Substitutions in an antibody Fv modelled against the methyltransferase RlmI

The target is bacterial 23S rRNA (cytosine(1962)-C(5))-methyltransferase RlmI, possibly just one domain of it: MQVTLARTIEVKQAWMAKDEAVIYFGYQNHKSLFQKLLREFKEHKDFKDGYRLVTSNLPIINIKLFDEFLVWRTSNKYKR

The starting binder is an antibody Fv with a heavy and a light chain: VH: QVQLVQSGAEVKKPGASVKVSCKASGYTFTNYFMHWVRQAPGQGLEYMGWIFFDSGSTNYAQKFQGRVTMTRDTSISTVYMEVRRLRSDDTAVYYCATFLIGSYVWGQGTLVTVSS VL: DIVMTQSPSSLSASVGDRVTITCRASQNINIYLHWYQHEPGKAPKLLIYAASSLGGGVTSRFSGSGSGTDFTLTISTLQPEDFATYYCLQIKSSTSTFGGGTKVDIK

Folding the sequences together gives this model.
């Protein structure tokens, strides 16, 4: 029960491979910007834990943290 | 929570222009694309193009190149889509949409009627 | 633009039926394809993204398969709320393209 039902039904994919994430966030037509955003994300002191390299050069991204990063970035972009 | 609210229905004569607004309420559309789709009566969905809110960059489907202009006002979180030189076959419901998988949102639609 | 050929254009089915809808792309679009459900008077609903991934909150009766040029949407056990028009959408090119739609009607 606790292993199968709760994890299978309620778990949204918390981590995505980079190539799926570009589709998930709607950047398939601006991949260079997505790469820039990922670089900022993985270098950000508060969000960097949302980026991991698994074996075989497979970057994975924490979807919730990346969404929060985008919110944070927009808030700071319009502050002057 | 994201919501897209479009401007109201319009009736136009052939040759005129129409400008439909799409206001995003909620947070954070500057990092996302806004897409426009229309559906003529009895027809399927037809893709029109996109605008990237942050830069204002646009891309239009070939059918609409030269007749459609999309713009945005970042201060009020609003995008605009204008169709010029209207014809009767431009009668349709026009939708804005985010196409974001985690937060896919469509506007309520704007009926544009083009009649003599 | 990439042309999406969707078939059939319409079908009649009964509750409980298995329904299969196909889309063919005019060129390789890898997995860059979405499936939408659309009822007149409502906004389209995302069912499947990236060819086979289930949209948020979408019942597992819907599944998508395929890559490259040939794609299939399957409804395993048709329910009353599934009578609608279904569209594929390619998102590979800078300008997306809908398929012509498949209207699923009550038999």
């Amino acid at each position: 029960m606790q292993v199968t039902l709760a994890r299978t039904i309620e778990v949204k994919q918390a981590w995505m491979a980079k190539d799926e994430a570009v589709i998930y966030f709607g950047y398939q037509n601006h991949k260079s910007l997505f790469q820039k955003l990922l670089r900022e994300f993985k270098e950000h002191k508060d969000f960097k834990d949302g980026y991991r390299l698994v074996t075989s050069n497979l970057p994975i991204i924490n979807i919730k943290l990346f969404d929060e990063f985008l919110v944070w970035r927009t808030s700071n972009k319009y502050k002057r | 929570q994201v919501q897209l609210v479009q401007s109201g229905a319009e009736v136009k004569k052939p040759g005129a222009s129409v400008k439909v607004s799409c206001k995003a309420s909620g947070y954070t559309f500057t990092n996302y694309f806004m897409h426009w789709v229309r559906q003529a009566p009895g027809q399927g969905l037809e893709y029109m193009g996109w605008i990237f809110f942050d830069s204002g960059s646009t891309n239009y489907a070939q059918k609409f190149q030269g007749r459609v202009t999309m713009t945005r006002d970042t201060s009020i979180s609003t995008v605009y889509m204008e169709v010029r030189r209207l014809r009767s076959d431009d009668t349709a419901v026009y939708y804005c949409a985010t196409f974001l998988i985690g937060s896919y949102v469509w506007g309520q639609g704007t009926l544009v009627t083009v009649s003599s | 633009d990439i042309v999406m050929t969707q078939s059939p254009s319409s079908l009649s089915a009964s509750v409980g039926d298995r329904v299969t809808i196909t889309c063919r792309a005019s060129q390789n679009i890898n997995i860059y394809l979405h499936w939408y459900q659309h009822e007149p008077g409502k906004a389209p609903k995302l069912l499947i993204y990236a060819a086979s991934s289930l949209g948020g909150g979408v019942t597992s009766r819907f599944s998508g398969s395929g890559s490259g040029t040939d794609f299939t949407l399957t409804i395993s056990t048709l329910q009353p709320e599934d009578f609608a028009t279904y569209y594929c959408l390619q998102i590979k090119s800078s300008t997306s393209t809908f398929g012509g739609g498949t209207k699923v009607d009550i038999k």

The site on the target takes in strand residue M16, a helical stretch from D19 to F25, a loop from G26 to H30, and further helical residues at K31, L33 and between D67 and Y78. Binder residues are marked heavy or light and numbered sequentially along each chain, not by an antibody scheme.

All structures and outcomes here are computed, and none has been confirmed by experiment. Each variant is built on and compared with the template, meaning the best design so far. The first template is the starting binder, which the prediction cannot place on the target with confidence.

1. Does heavy T30K/light Y49R reduce the binder's predicted affinity for the target? Yes, it reduces it. The substitutions put long, positively charged side chains in CDR-H1 and the light framework, the latter at the cost of an aromatic ring. Neither template nor variant has a reliable pose, so no contact explains the decline, and the pair is dropped.

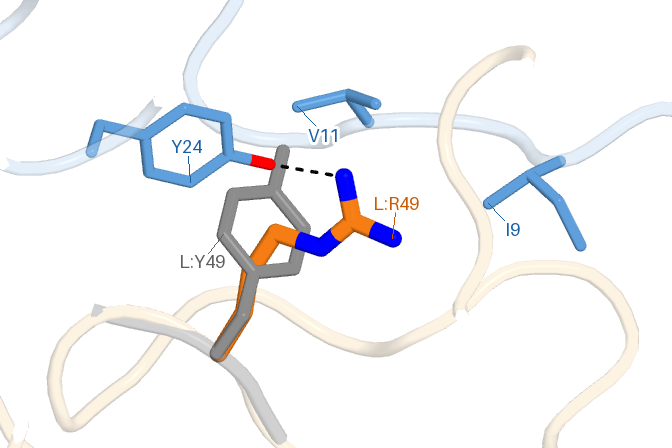
Light Y49R near target I9, V11 and Y24, with the old binder laid onto the new pose; in the close-ups the old side chain is gray, the new one orange and the target's residues blue. Dashes in these pictures mark polar contacts in a single prediction; the description keeps to bonds found in a majority of the models.

2. How would heavy Y27A change the binder's engagement with the target? It leaves predicted engagement about the same. Alanine removes a whole ring from CDR-H1, which suggests that the ring contributes little at this stage, though the placement is uncertain with or without it. The template keeps its tyrosine.

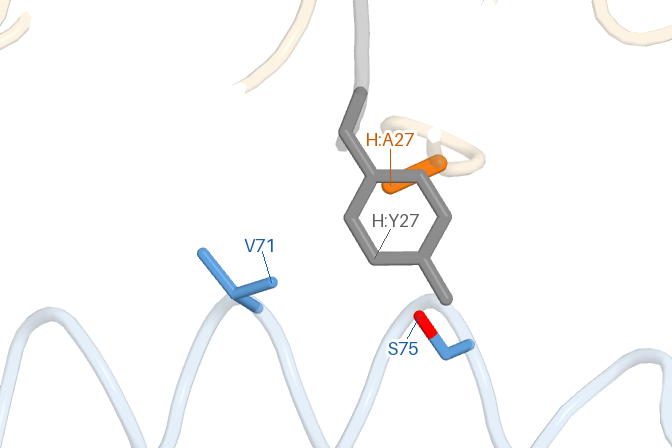
Heavy Y27A with target V71 and S75.

3. Is the heavy F33I/D54F variant predicted to bind the target less well than the template? Yes, weaker binding is predicted. CDR-H1 trades a flat ring for a branched side chain, and CDR-H2 trades a negative charge for a hydrophobic ring. With no dependable pose, the loss cannot be traced to either one, and neither is kept.

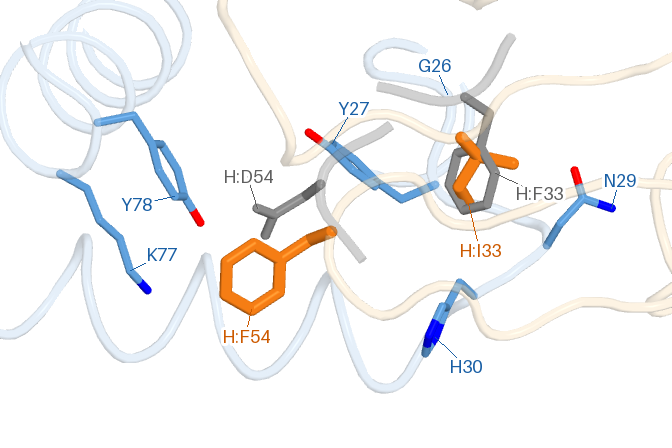
Heavy F33I/D54F with target Y27, H30, K77 and Y78.

4. Does light I91R lower the predicted affinity? Yes, it lowers it. Arginine brings length and charge to a hydrophobic position in CDR-L3. A charge is costly to bury without a partner, which may be the trouble, but the pose is too uncertain to tell. Isoleucine stays in the template.

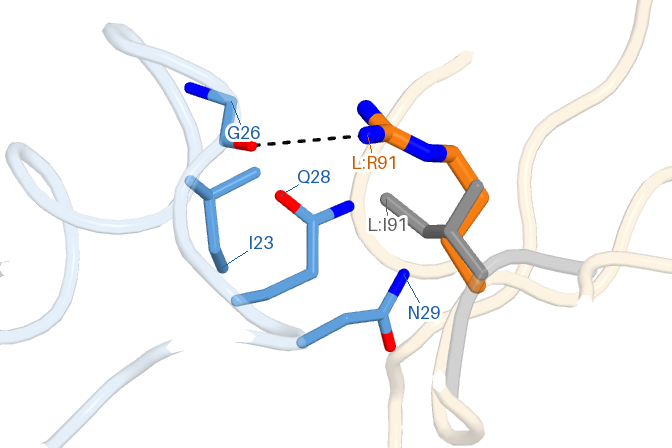
Light I91R with target I23, G26, Q28 and N29.

5. How would heavy I101L/light Y32D alter engagement? It is predicted to weaken it. The CDR-H3 substitution only moves a branch in the side chain, whereas the CDR-L1 substitution replaces a broad ring with a small acid. The second is chemically more drastic, but there are no trustworthy contacts to separate them. Both are discarded.

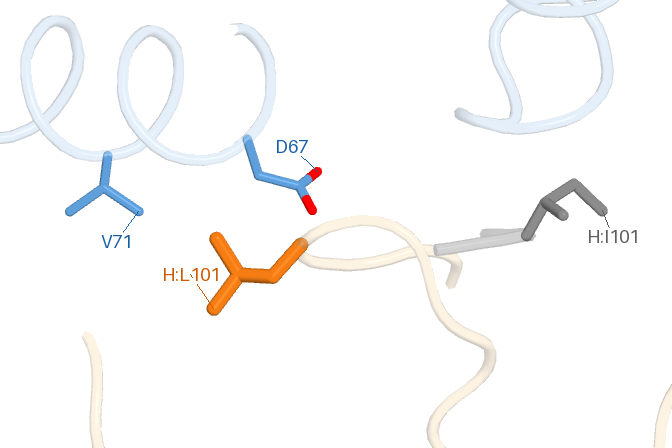
Heavy I101L near target D67 and V71, with the old binder laid onto the new pose.

6. Should heavy F33Y/F52W be expected to bind less well than the template? Yes, weaker binding is expected. Both positions remain aromatic, with an added hydroxyl in CDR-H1 and a larger ring system in CDR-H2, so even conservative changes can carry a cost. The pose remains unresolved and offers no explanation. Both phenylalanines stay.

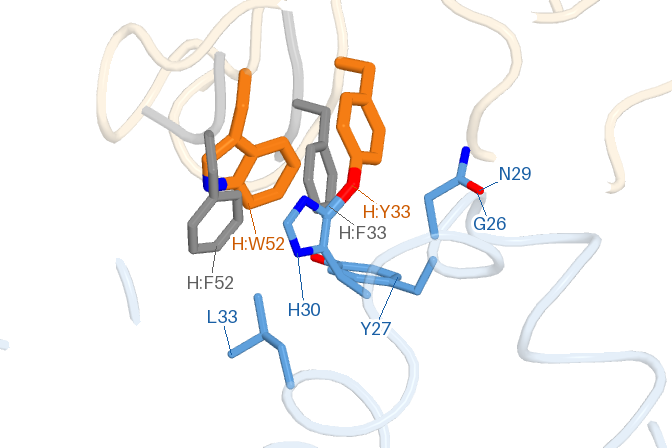
Heavy F33Y/F52W with target Y27, N29, H30 and L33.

7. Does light Y32L reduce predicted affinity? Yes, it reduces it. Leucine keeps this CDR-L1 position hydrophobic but has neither ring nor hydroxyl. Together with the aspartate in variant 5, this suggests that tyrosine offers something both replacements lack, although no reliable pose shows what. The template is unchanged.

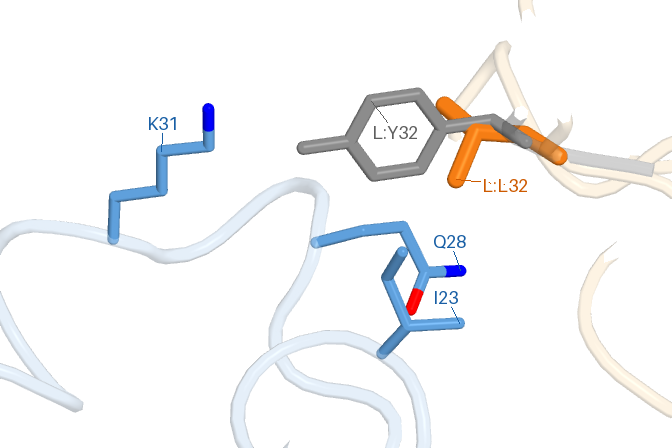
Light Y32L with target I23, Q28 and K31.

8. How would heavy L100P affect engagement with the target? Predicted engagement stays about level. The leucine has no confident placement, while the proline is modelled against target F25. Proline offers a compact hydrophobic surface and restrains the CDR-H3 backbone, but this contact brings no clear advantage, and the substitution is not carried forward.

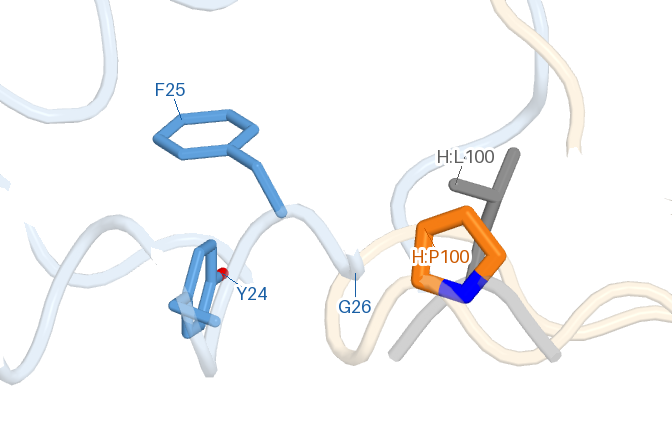
Heavy L100P with target Y24, F25 and G26.

9. Is weaker binding predicted for the light H34F variant? No; better binding is predicted. The template with histidine cannot be placed confidently, whereas phenylalanine at this CDR-L1 position rests against target I23. A nonpolar ring plausibly suits that aliphatic side chain better than a polar imidazole does, and may help settle the binder on the site. This variant becomes the template.

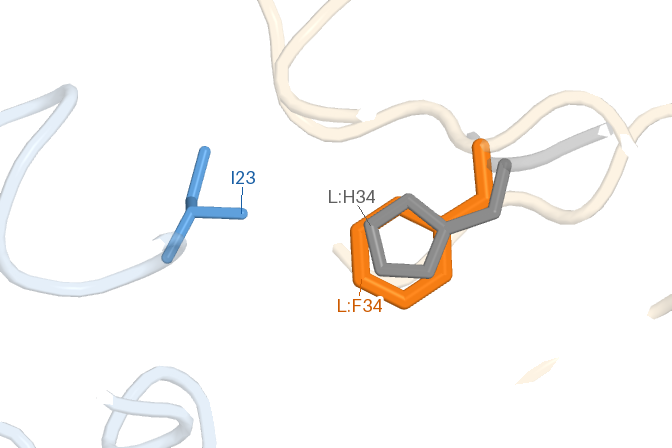
Light H34F with target I23.

10. Does heavy W50S/F52I reduce the predicted affinity? Yes, sharply. In the template's CDR-H2, heavy W50 lies against target N29, and heavy F52 against target H30 and L33. With serine and isoleucine in their places, the pose is no longer reliable. The rings probably supply a broad surface that smaller side chains cannot, though their separate shares are unknown. Both rings are retained.

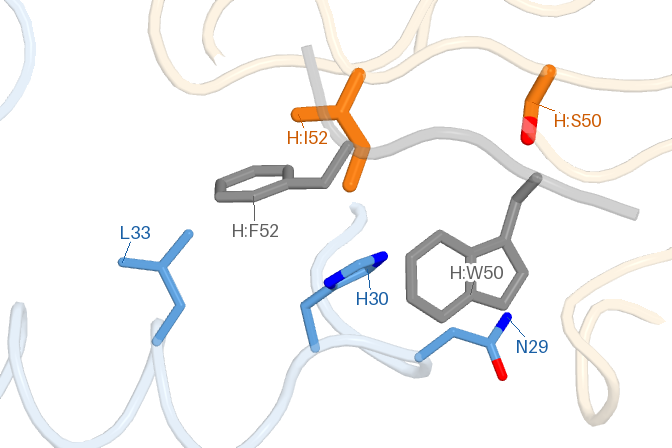
Heavy W50S/F52I with target N29, H30 and L33.

11. How would heavy G102N/light A50Y change engagement? It is predicted to weaken it greatly. In the template, heavy G102 in CDR-H3 forms a backbone-to-backbone hydrogen bond with target Y24, and light A50 in CDR-L2 touches target I23. The variant has no convincing pose. Both small residues sit close to the target helix, so added bulk at either could prevent that approach. The pair is dropped.

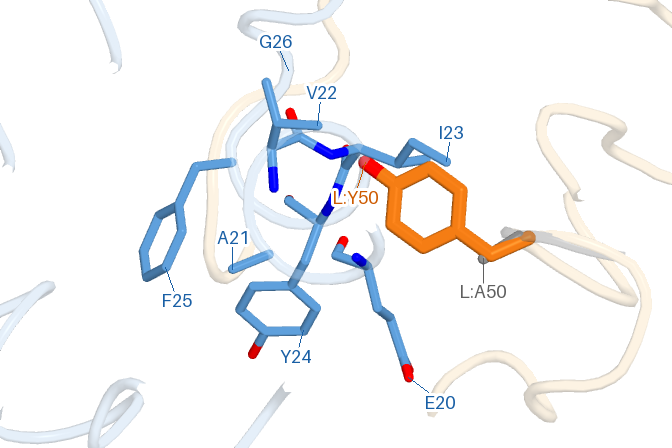
Light A50Y near target E20, I23 and Y24, with the variant laid onto the earlier design's pose.

12. Would heavy T30F/light Y49W be expected to bind less well than the template? No; far better binding is expected. Heavy T30 only grazes target T74 and Y78, while phenylalanine settles against Y78. Light Y49 meets target E20 and Y24, while tryptophan covers M16, I23 and Y24. The pose also shifts: heavy W50 reaches target H30, and heavy D54 hydrogen-bonds to target Y78. In exchange, heavy F99 leaves target G26, light I31 leaves target I23, and light Y32 loses its hydrogen bond to target K31. Large rings seem to suit these hydrophobic patches, which would also fit the poor showing of charged residues here in variant 1. Neither substitution is tested alone, and both enter the template.

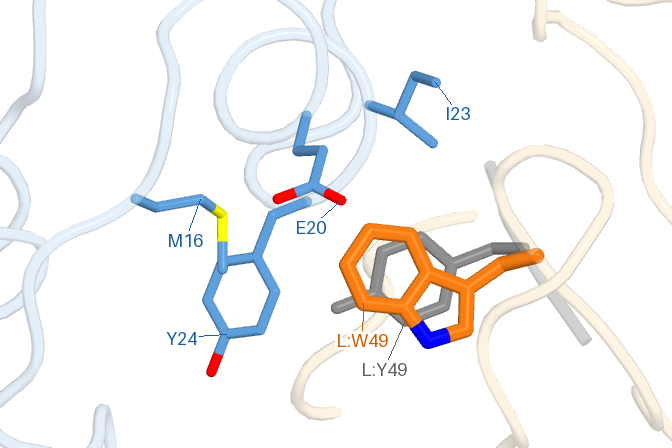
Light Y49W with target M16, E20, I23 and Y24.

13. Does heavy N31S/F33P cut the binder's predicted affinity? Yes, by a large margin. In the template's CDR-H1, heavy N31 hydrogen-bonds to target T74 and to the backbone of target L70, while heavy F33 lies across target G26, Y27 and H30. The variant cannot be placed with confidence. Serine may be too short to make the amide's bonds, and proline both removes the aromatic ring and constrains the loop. Either could be responsible, and neither is kept.

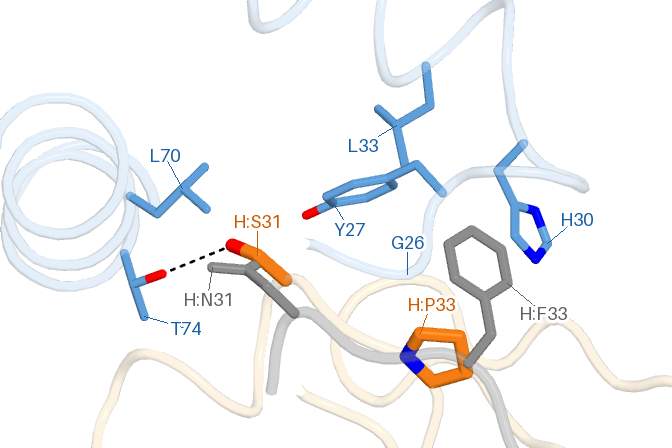
Heavy N31S/F33P with target Y27, H30, L70 and T74.

14. How would light S93G change engagement? Predicted engagement becomes much weaker. Serine and glycine at this CDR-L3 position make the same backbone hydrogen bond to target N29, so the local contact does not explain the result. The pose shifts, however. Heavy N31 loses its bond to the backbone of target L70, and heavy W50 and F52 part from target H30 and Y27, respectively. Heavy F33 gains target N29, light I31 regains target I23, and light Y32 bonds to target K31 again, apparently without compensating. Glycine may loosen the loop enough to disturb the wider fit. Serine stays.

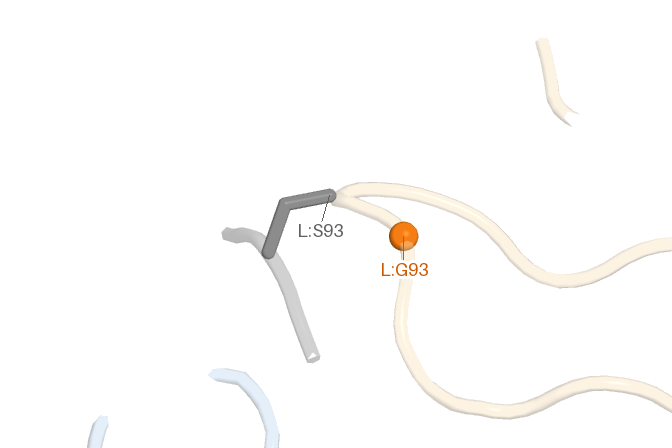
Close-up of light S93G, with no target residue near enough to be drawn.

15. Is the heavy L100A/light I91G variant predicted to bind less well than the template? No; better binding is predicted. Alanine keeps the contact that heavy L100 makes with target F25. Light I91 presses against target I23 and Q28 and has a backbone hydrogen bond to target K31, whereas glycine only brushes Q28, N29 and K31. Elsewhere, light F34 gains target Q28 and light I31 gains target I23, while heavy D54 loses its backbone bond to target Y78. Removing bulk may let neighbouring residues fit more closely, though the benefit cannot be assigned to one substitution. Both join the template.

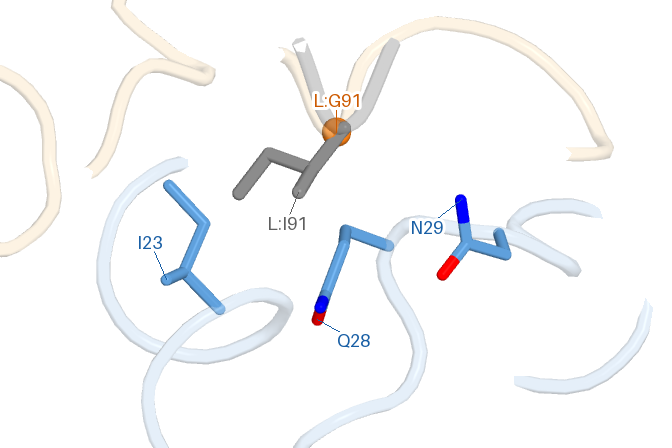
Light I91G with target I23, Q28 and N29.

16. Does heavy N31Y/light G91H reduce predicted affinity? Yes, it reduces it. Tyrosine keeps heavy N31's backbone bond to target Y27, lies along target L70, R73 and T74, and hydrogen-bonds to R73, but gives up the bonds to T74 and the L70 backbone. Histidine turns glycine's slight contacts into packing against target Q28 and a backbone bond to target N29. As the pose shifts, heavy Y27, Y32 and T74 pick up target V71, D67 and Y78, respectively, while heavy W50 loses target N29 and light I31 and Y32 lose target D19 and V22. The larger side chains may be pushing the binder out of a better fit despite their new contacts. The pair is not kept.

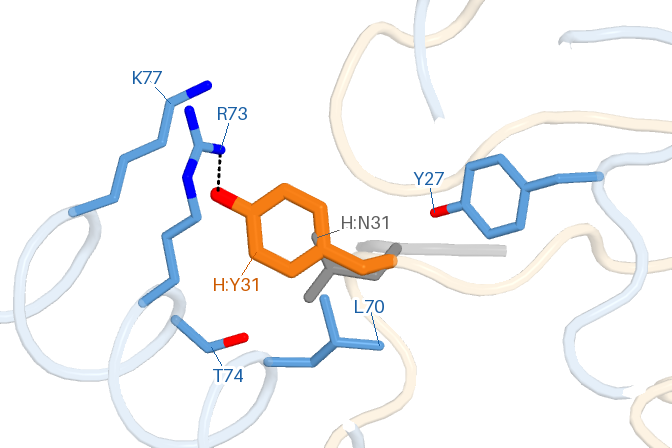
Heavy N31Y with target Y27, L70, R73, T74 and K77.

The best design overall is variant 15, which carries heavy T30F/L100A and light H34F/Y49W/I91G. It has a confidently modelled interface and is predicted to bind far better than the starting binder: VH: QVQLVQSGAEVKKPGASVKVSCKASGYTFFNYFMHWVRQAPGQGLEYMGWIFFDSGSTNYAQKFQGRVTMTRDTSISTVYMEVRRLRSDDTAVYYCATFAIGSYVWGQGTLVTVSS VL: DIVMTQSPSSLSASVGDRVTITCRASQNINIYLFWYQHEPGKAPKLLIWAASSLGGGVTSRFSGSGSGTDFTLTISTLQPEDFATYYCLQGKSSTSTFGGGTKVDIK

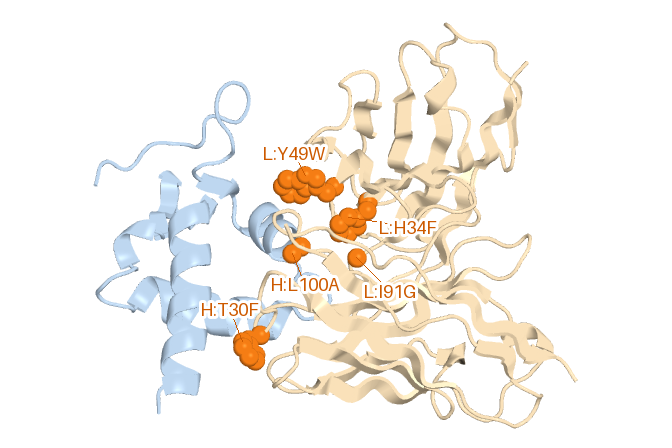
The whole final complex, with the target pale blue, the binder pale orange and the side chains that differ from the start as orange spheres.

The predictions favor aromatic cover for this target's hydrophobic patches. Light W49 spans target M16, E20, I23 and Y24, and light Y32 and F34 both meet target I23 and Q28, with light I31 beside target D19 and I23. Heavy F33, W50 and F52 together cover target Y27, N29, H30 and L33, and heavy F30 lies against target T74 and Y78.

They also favor keeping the polar contacts around these rings. The amide of heavy N31 bonds to target T74 and the L70 backbone, and the acid of heavy D54 forms a salt bridge with target K77. The heavy I101 backbone pairs with that of target Y24, while light K92, S93 and S96 hydrogen-bond to target K31 or N29. Small residues appear to suit heavy 100 and 102 and light 50 and 91, though that evidence comes largely from paired substitutions.

The clearest things to avoid, on these predictions, are glycine at light 93, arginine at light 91 and leucine in place of light Y32. Paired substitutions also argue against stripping the heavy-chain rings at 33, 50 and 52, replacing heavy N31, putting positive charges at heavy 30 and light 49, and adding bulk at heavy 102 and light 50.